Nanobody swaps against a Clostridium phage tail protein

Target, a Clostridium phage tail protein or possibly one domain of it: MASDVITDKAKEKMVKARAGDITFPKITHMVFGDGAIEEDGKPIAPFSSDNSLKNELIKKAIDGHTYPSINICRYSCTLTKEDLVDKNINEIGLVDAEGDLICIKTFGNKYKDSDMEMIFEIDDEF

Starting nanobody (VHH), numbered sequentially along the chain: DVQLVESGGGLVQPGGSLRLSCAASGDTFGITDMGWYRQAPGKQRELVATISSGGSTNYADSVKGRFTISRDNAKNTVYLQMNSLRPEDTAVYYCNALKPISPGFSIIYWGQGTLVTVSS

The two are predicted to dock like this:
């Protein structure tokens, strides 16, 4: 079971940028963590009021983005063979150029070993 | 999991040929793309060639016309025919395979590599 939210901070920036009061910051990084899991293995749903992952393990620059449709920007990030070896990953998010967490997605544990790279994609949909 | 095992590397003279093979085993259902990469000492790993499950290929400019990638989907095996070899082709050659797992999540599996040396 996967859960996702857009943060309250992201919504605040969206309405202020549309009003012309700020410039919309770029998405620059994806963050990865292992804190969004219950002892029974169920994912913990994120809250829009969250401003961080429950336990951030790594922050990596995005690989890039694509536009799968007119209203969706798809960001990707690759964990290399050397990244997060022997760790579970159960939470990810996007971070903008101001360092603010924009969205959070949680899911069941995905175990990473040293023989694989993992590619994660998050869609930013309006 | 998926395991990839390369074979066919070795020592060859300039102008010679080698054929590399890479067999995928384990949980191979759903592999879409396979490819060959190489890494010379002190250099970054670079793309050599890729092939999709449907047979579409892509080559690095440095190998076009000399190298041919092919694939046997029934055997989960990818091949690299290397002709007109040059000393600058000397590298460890790695096979990889891309497996989409779920929406927004894919895994790339890598082999351990096979050494190709082109030298008089």
């Amino acid at each position: 079971m996967a859960s996702d939210v857009i943060t309250d901070k992201a919504k605040e920036k969206m309405v202020k940028a549309r009003a012309g009061d700020i410039t919309f910051p770029k998405i620059t990084h994806m963050v990865f963590g292992d804190g969004a899991i219950e002892e029974d293995g169920k994912p913990i749903a994120p809250f829009s009021s969250d401003n961080s992952l429950k336990n951030e393990l790594i922050k990596k620059a995005i690989d890039g983005h694509t536009y799968p449709s007119i209203n969706i920007c798809r960001y990707s990030c690759t964990l290399t063979k050397e990244d997060l070896v022997d760790k579970n990953i159960n939470e990810i998010g996007l971070v903008d150029a101001e360092g603010d967490l924009i969205c959070i997605k949680t899911f069941g544990n995905k175990y990473k070993d040293s023989d694989m790279e993992m590619i994660f994609e998050i869609d930013d949909e309006f | 999991d998926v395991q990839l095992v390369e074979s066919g590397g070795g020592l060859v003279q300039p102008g010679g040929s080698l054929r590399l093979s890479c067999a995928a085993s384990g949980d191979t259902f759903g592999i879409t793309d396979m490819g060959w990469y190489r890494q010379a000492p002190g250099k970054q790993r670079e793309l050599v060639a890729t092939i999709s499950s449907g047979g579409s290929t892509n080559y690095a400019d440095s190998v076009k016309g000399r190298f041919t990638i092919s694939r046997d989907n029934a055997k989960n095996t990818v091949y690299l025919q290397m002709n007109s070899l040059r000393p600058e082709d000397t590298a460890v050659y790695y096979c990889n395979a891309l497996k989409p797992i779920s929406p927004g999540f894919s895994i790339i599996y890598w082999g351990q590599g096979t050494l190709v040396t082109v030298s008089s």

All structures here are modeled, so every effect on binding is a prediction rather than a measurement.

Trial 1. The swap p.Phe105Asn, in the binder's CDR3 loop, ranks far lower than the starting design. Phe105 lies against Lys110, Met118 and Phe120 of the target, whereas the variant cannot be placed reliably. A small polar amide is probably a poor substitute for a ring among these largely nonpolar side chains. The starting design remains the current lead.

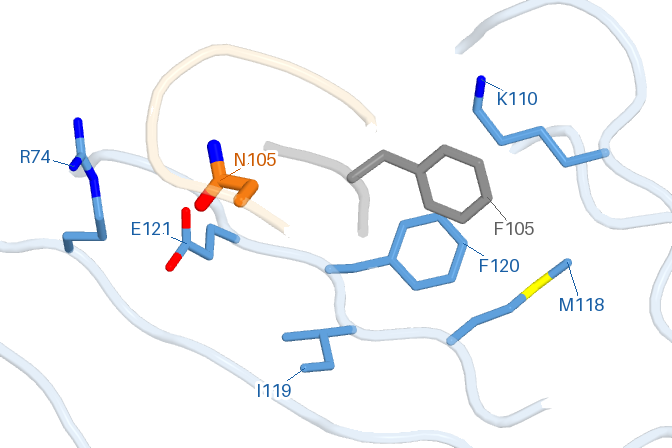
The swap p.Phe105Asn, overlaid on the earlier design's pose near target Lys110, Met118 and Phe120, with the old side chain gray, the new one orange and target residues blue. Each close-up shows one of several predicted models, with close polar atoms joined by dashes; only those that persist from model to model count as bonds in the text.

Trial 2. With p.Ile108Leu/p.Tyr109Arg, both in CDR3, the nanobody is a better predicted binder. Tyr109 only grazes target Asp115 and Met116, while Arg109 rests against both and forms a salt bridge with Asp113. Leu108 keeps the backbone hydrogen bond to target Glu117, and its side-chain contact moves from Ile119 to Glu117. Binder Trp110 gains a backbone bond to Asp115. A positive charge plausibly suits this acidic loop, though neither swap is tested alone. Both enter the current lead.

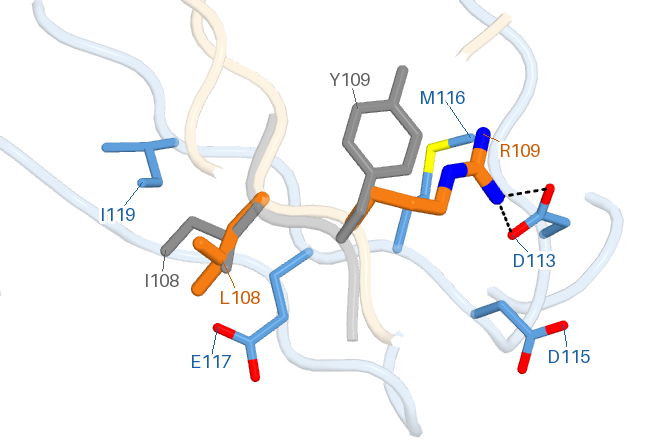
The swaps p.Ile108Leu/p.Tyr109Arg with target Asp113, Asp115, Met116, Glu117 and Ile119.

Trial 3. The pair p.Ser102Asn/p.Arg109Phe is predicted to impair binding. At CDR3 position 102, either residue merely brushes target Lys110. Phe109 still meets target Met116 but gives up the Asp113 salt bridge and the Asp115 contact, and binder Trp110 loses its backbone bond. The missing charge is the likelier cause, and neither swap is kept.

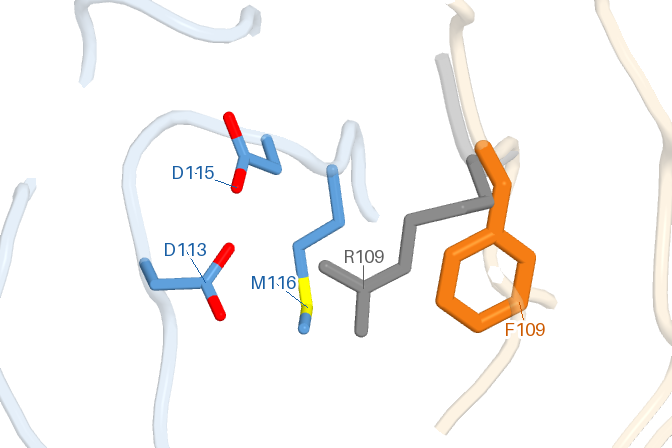
The swap p.Arg109Phe beside target Asp113, Asp115 and Met116.

Trial 4. Combining p.Phe105Arg/p.Arg109Tyr gives a much poorer predicted binder, with no dependable binding geometry. One swap puts a positive charge where the ring met target Lys110, Met118 and Phe120, and the other removes the partner of target Asp113. Either could contribute, and the current lead stands.

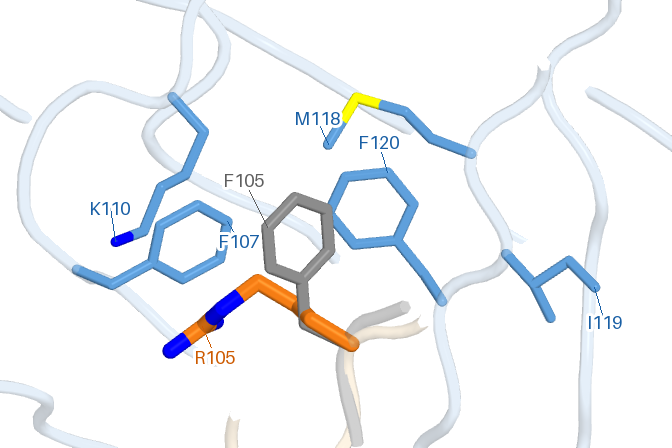
The swap p.Phe105Arg near target Lys110, Met118 and Phe120.

Trial 5. The variant p.Phe105Tyr/p.Leu108Val/p.Arg109Lys ranks far lower and docks differently. Tyr105 leaves the phenylalanine's site, bonding to the backbone of target Ile119 and leaning on Glu121. Val108 and Lys109 make no lasting contact, so their predecessors' links to target Glu117 and Asp113 are gone. Each swap looks conservative, yet together they rearrange the modeled interface, and all are dropped.

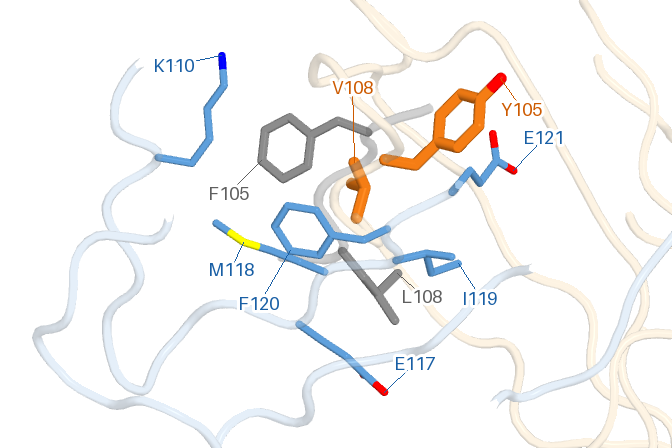
The swaps p.Phe105Tyr/p.Leu108Val with target Lys110 and the stretch from Glu117 to Glu121.

Trial 6. On its own, p.Gly104Phe in CDR3 is predicted to impair binding. Gly104 offers only a backbone hydrogen bond to target Glu121. Phe104 preserves it and also reaches target Ala2, Lys105, Phe107 and Lys110. These added contacts do not explain the decline, and the current lead keeps its glycine.

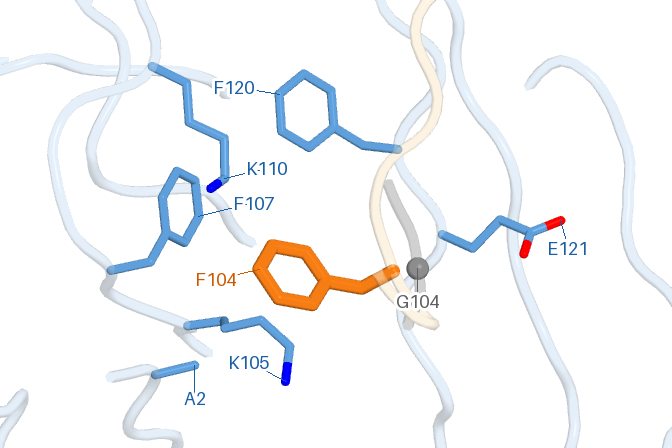
The swap p.Gly104Phe among target Ala2, Lys105, Phe107, Lys110 and Glu121.

Trial 7. The swap p.Ile107Leu yields a poorer predicted binder. Ile107, in CDR3, sits against target Met116, whereas Leu107 meets Met118 instead. The two side chains are equally large and similarly nonpolar, which suggests that shape matters and that Met116 is a contact worth holding. Ile107 stays.

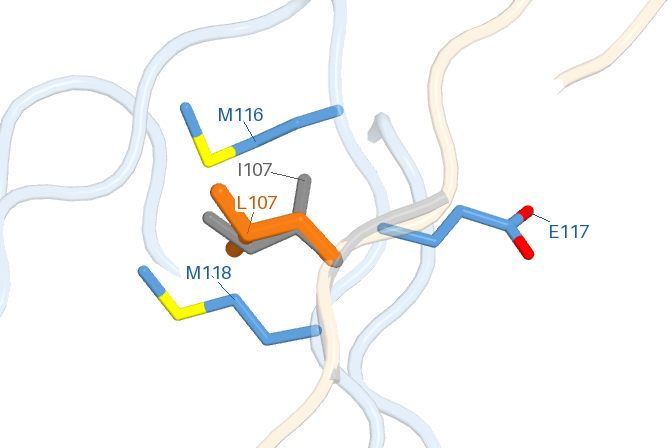
The swap p.Ile107Leu alongside target Met116, Glu117 and Met118.

Trial 8. With p.Gly104Tyr, the design ranks lower and is set aside. The ring touches the same target residues as the phenylalanine in trial 6, and the Glu121 backbone bond survives. Binder Arg109 gains a hydrogen bond to the backbone of target Asp115 while Trp110 loses its own, and framework Arg45 no longer sits near the like charge of target Lys81. These mixed changes offer no clear explanation.

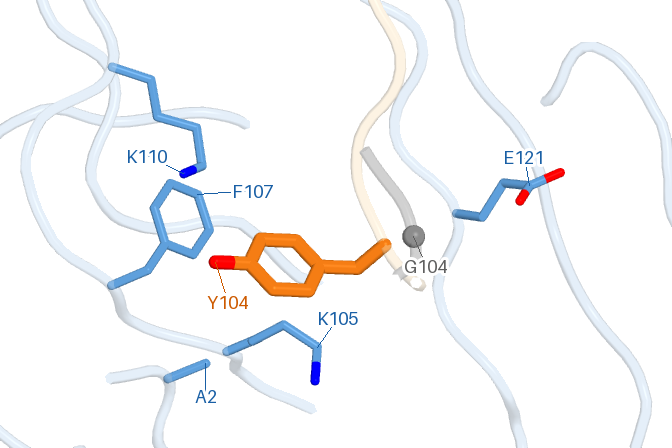
The swap p.Gly104Tyr among target Ala2, Lys105, Phe107, Lys110 and Glu121.

Trial 9. Together, p.Asn58Ile/p.Gly104Leu/p.Leu108Asp are predicted to impair binding severely, leaving the nanobody's placement uncertain. Asn58, in CDR2, has no stable target contact to lose, while Gly104 and Leu108 bond to the backbone of target Glu121 and Glu117, respectively. An aspartate beside Glu117 could be repelled, but the three effects cannot be separated. None is kept.

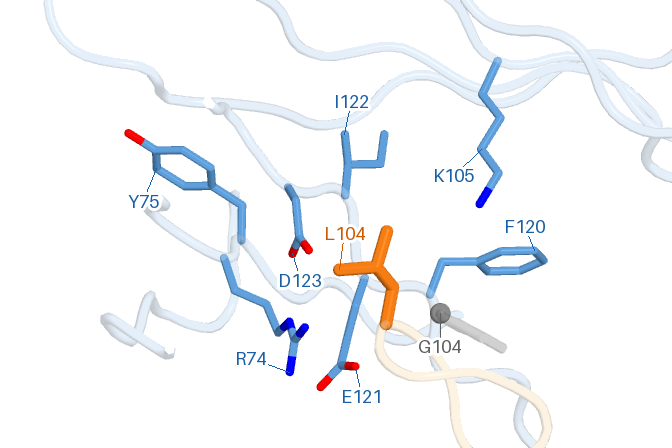
The swap p.Gly104Leu, overlaid on the earlier design's pose near target Arg74, Lys105, Phe120 and Glu121.

Trial 10. The swap p.Ser106Arg is predicted to improve binding. Ser106, in CDR3, contributes only a backbone hydrogen bond to target Ile119. Arg106 retains that bond, lays its side chain along Ile119 and forms a salt bridge with Glu121. A long aliphatic stem with a positive tip seems well matched to this nonpolar and acidic pair. Binder Arg109 loses its packing against target Asp115, but the variant becomes the current lead.

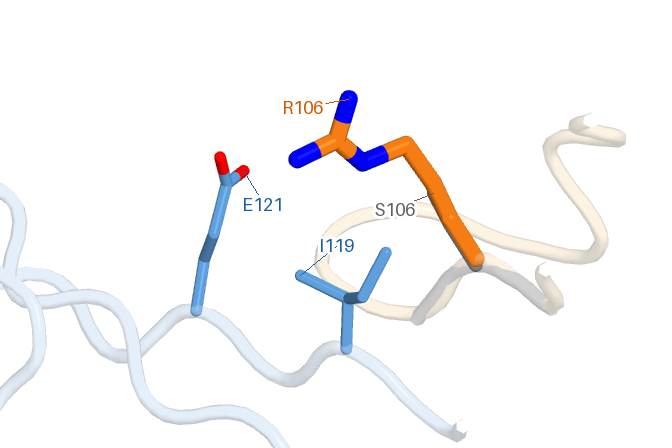
The swap p.Ser106Arg beside target Ile119 and Glu121.

Trial 11. A much poorer predicted binder results from p.Phe105Pro/p.Ile107Lys/p.Leu108Pro, and no trustworthy complex emerges. The replaced residues contact target Lys110, Met116, Glu117, Met118 and Phe120. Proline lacks a backbone NH and fits poorly in a paired strand, while lysine brings charge to a nonpolar contact. Any of these could be responsible, and the current lead is unchanged.

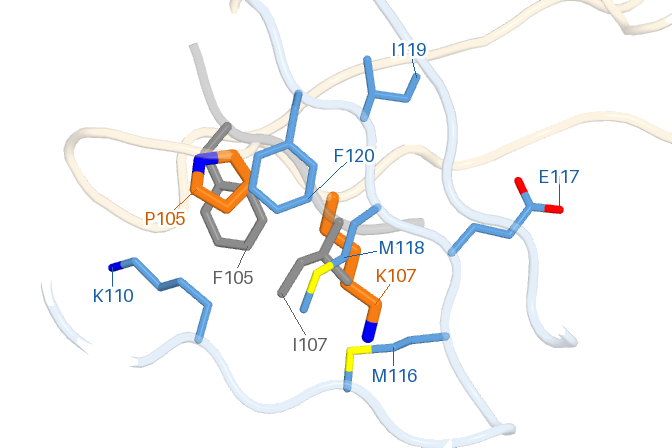
The swaps p.Phe105Pro/p.Ile107Lys near target Lys110, Met116, Met118 and Phe120.

Trial 12. The single swap p.Phe105Ile ranks lower. Ile105 holds on to target Lys110 and Phe120 and picks up Phe107, but loses Met118. Binder Ile107 now touches Met118, and Arg109 again lies against target Asp115. The drop is milder than with asparagine in trial 1, suggesting that nonpolar bulk does part of the job and the ring fits best. Phe105 stays.

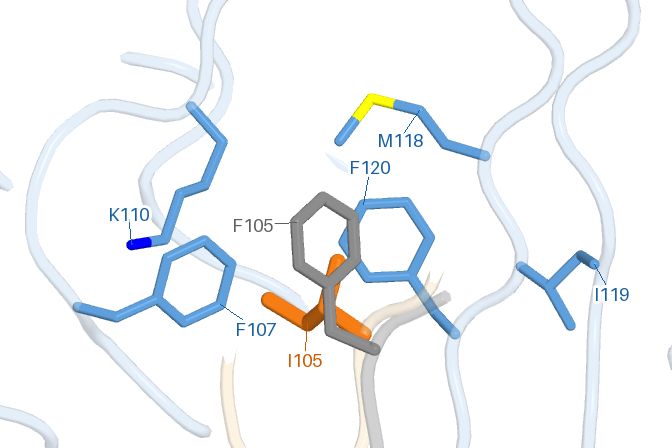
The swap p.Phe105Ile among target Phe107, Lys110, Met118 and Phe120.

Trial 13. Introducing p.Gly104His/p.Arg106Tyr is predicted to impair binding. Both backbone bonds persist, and His104 adds packing and another hydrogen bond with target Glu121. Tyr106 covers target Ile119 and Glu121 but cannot form the salt bridge. Neutral contacts may not make up for the charge pair, although neither swap is isolated. Both are discarded.

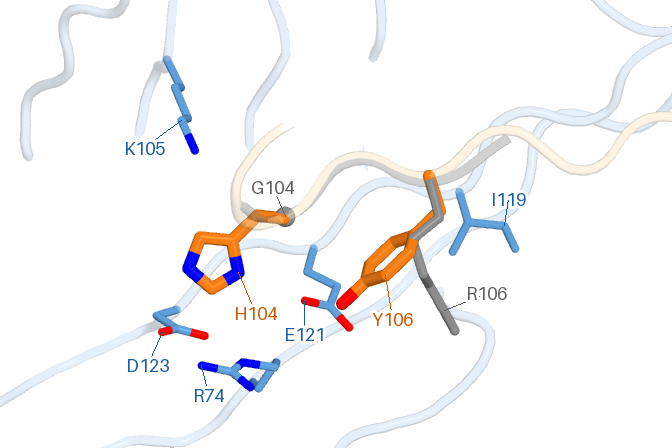
The swaps p.Gly104His/p.Arg106Tyr with target Arg74, Lys105, Ile119, Glu121 and Asp123.

Trial 14. The design carrying p.Ser102Pro/p.Gly104Arg ranks far lower. Pro102 loses the serine's faint contact with target Lys110. Arg104 keeps the backbone bond to target Glu121, touches that residue and forms a salt bridge with Asp123, but it also presses against the like-charged Arg74. Repulsion there, or a loop stiffened by proline, may outweigh the new bridge. The current lead stands.

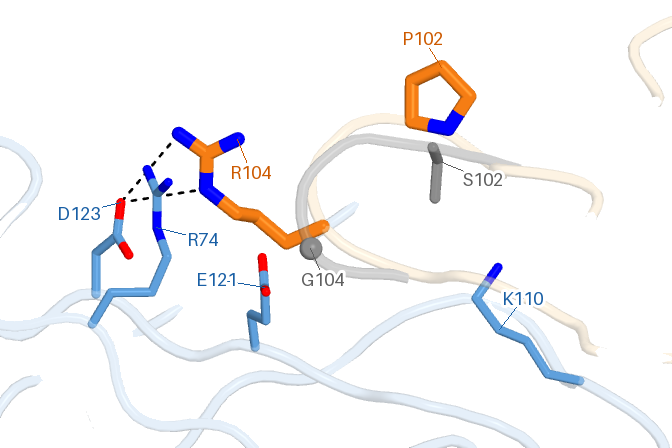
The swaps p.Ser102Pro/p.Gly104Arg with target Arg74, Lys110, Glu121 and Asp123.

Trial 15. With p.Phe29Ser/p.Gly104Phe/p.Ile107Tyr, the nanobody is a better predicted binder. Position 29, in CDR1, has no persistent target contact before or after. Phe104 keeps the Glu121 backbone bond and nestles among target Ala2, Lys105, Phe107, Lys110 and Phe120. Tyr107 spans target Met116 and Met118, where isoleucine reaches only the first, and binder Arg109 gains a hydrogen bond to the Asp115 backbone. Since p.Gly104Phe alone ranks lower in trial 6, its value may depend on the accompanying swaps or on Arg106. All three enter the current lead.

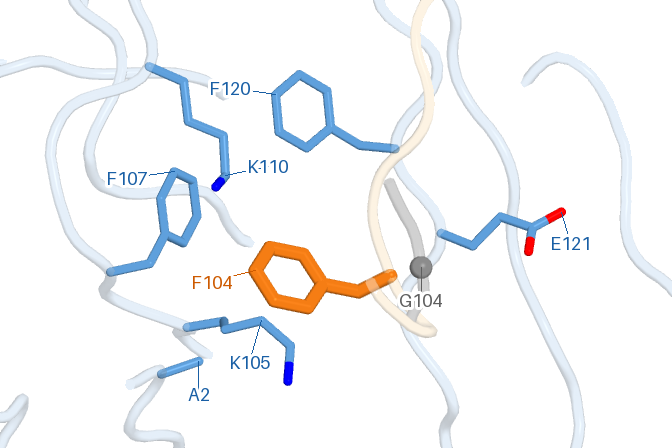
The swap p.Gly104Phe among target Ala2, Lys105, Phe107, Lys110, Phe120 and Glu121.

Trial 16. The swap p.Arg106Asn is predicted to impair binding sharply. Asn106 retains the backbone bond to target Ile119 but loses both the side-chain contact there and the Glu121 salt bridge. Binder Phe104 also slips off target Lys110, while Trp110 gains contact with Glu117. As in trial 10, length and positive charge appear to matter here, and Arg106 stays.

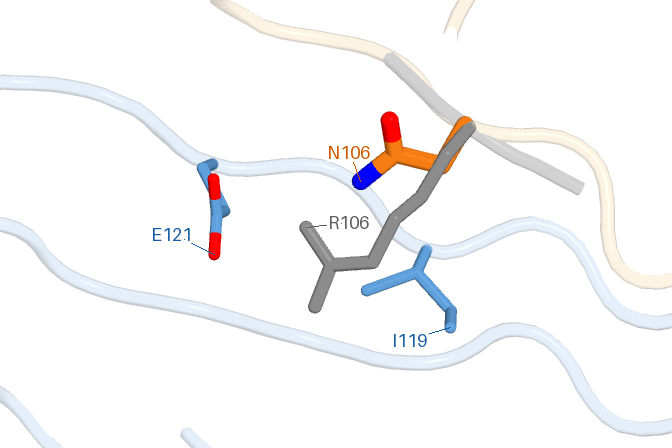
The swap p.Arg106Asn beside target Ile119 and Glu121.

Trial 17. The CDR3 combination p.Leu98Pro/p.Phe105Met/p.Tyr107Phe is a much poorer predicted binder. Pro98 loses a marginal contact with target Ile119, and Met105 keeps Lys110 and Phe120 but not Met118. Phe107 of the binder leaves Met116 and only skims Glu117 and Met118. Binder Phe104 loses Lys110, and Arg109 loses its Asp115 backbone bond. Binder Trp110 gains Glu117, and Asp1 no longer neighbors the like-charged Asp113. Weaker coverage of the methionines is a plausible cause, though no swap can be singled out. None is adopted.

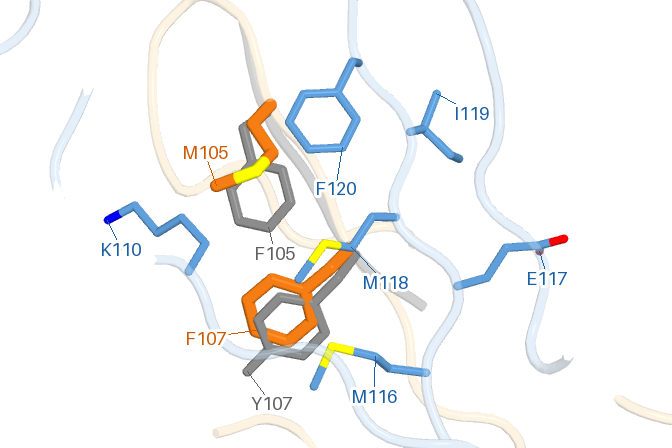
The swaps p.Phe105Met/p.Tyr107Phe near target Lys110, Met116, Met118 and Phe120.

Trial 18. With p.Phe104Asp, the design ranks far lower. Asp104 keeps the backbone bond to target Glu121 and forms a salt bridge with Lys105, while binder Trp110 gains contact with Glu117. All of the ring's packing disappears, however, including that with target Phe107 and Phe120. In this background, a charge pair apparently cannot replace the nonpolar contact, and Phe104 stays.

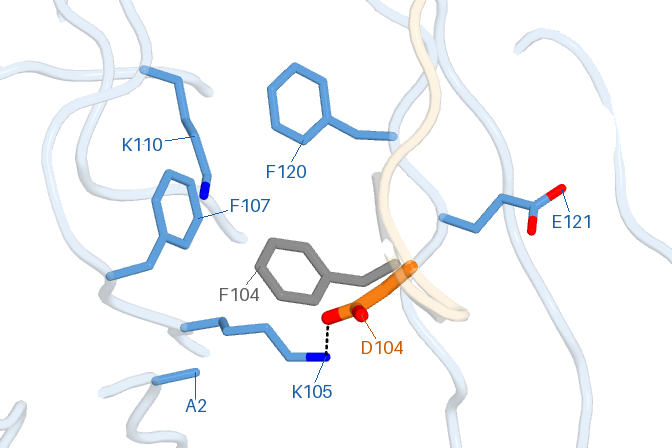
The swap p.Phe104Asp among target Ala2, Lys105, Phe107, Lys110, Phe120 and Glu121.

The best design overall is that of trial 15, which carries p.Phe29Ser/p.Gly104Phe/p.Ser106Arg/p.Ile107Tyr/p.Ile108Leu/p.Tyr109Arg. It is a far better predicted binder than the starting nanobody, and its interface is modeled with confidence.

Final sequence: DVQLVESGGGLVQPGGSLRLSCAASGDTSGITDMGWYRQAPGKQRELVATISSGGSTNYADSVKGRFTISRDNAKNTVYLQMNSLRPEDTAVYYCNALKPISPFFRYLRWGQGTLVTVSS

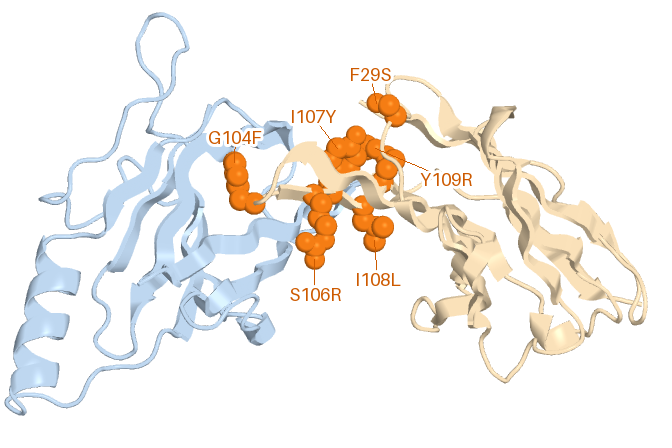
The whole final complex, with the target pale blue, the binder pale orange and side chains that differ from the start as orange spheres.

Against this target, the predictions favor a CDR3 that runs along the strand from Met116 to Glu121, with binder positions 104, 106 and 108 bonding to the backbone of Glu121, Ile119 and Glu117. The framework extends this interface: Trp110 and Gln112 hydrogen bond to target Asp115, and Arg45 forms a salt bridge with Glu117.

Among binder side chains, the best supported are phenylalanine at 105, against target Lys110, Met118 and Phe120, and arginine at 106, across Ile119 to Glu121. Arginine at 109, facing target Asp113, and leucine at 108 are favored as a pair. Tyrosine at 107, covering both methionines, and phenylalanine at 104 are favored in the final combination, although a ring at 104 alone ranks lower in an earlier background.

The predictions argue against a small polar residue at 105, a short neutral one at 106 and aspartate at 104. Prolines in CDR3, arginine at 104 and aspartate at 108 also look unfavorable, though they appear only alongside other swaps. Extra contacts or a new salt bridge do not by themselves ensure better predicted binding.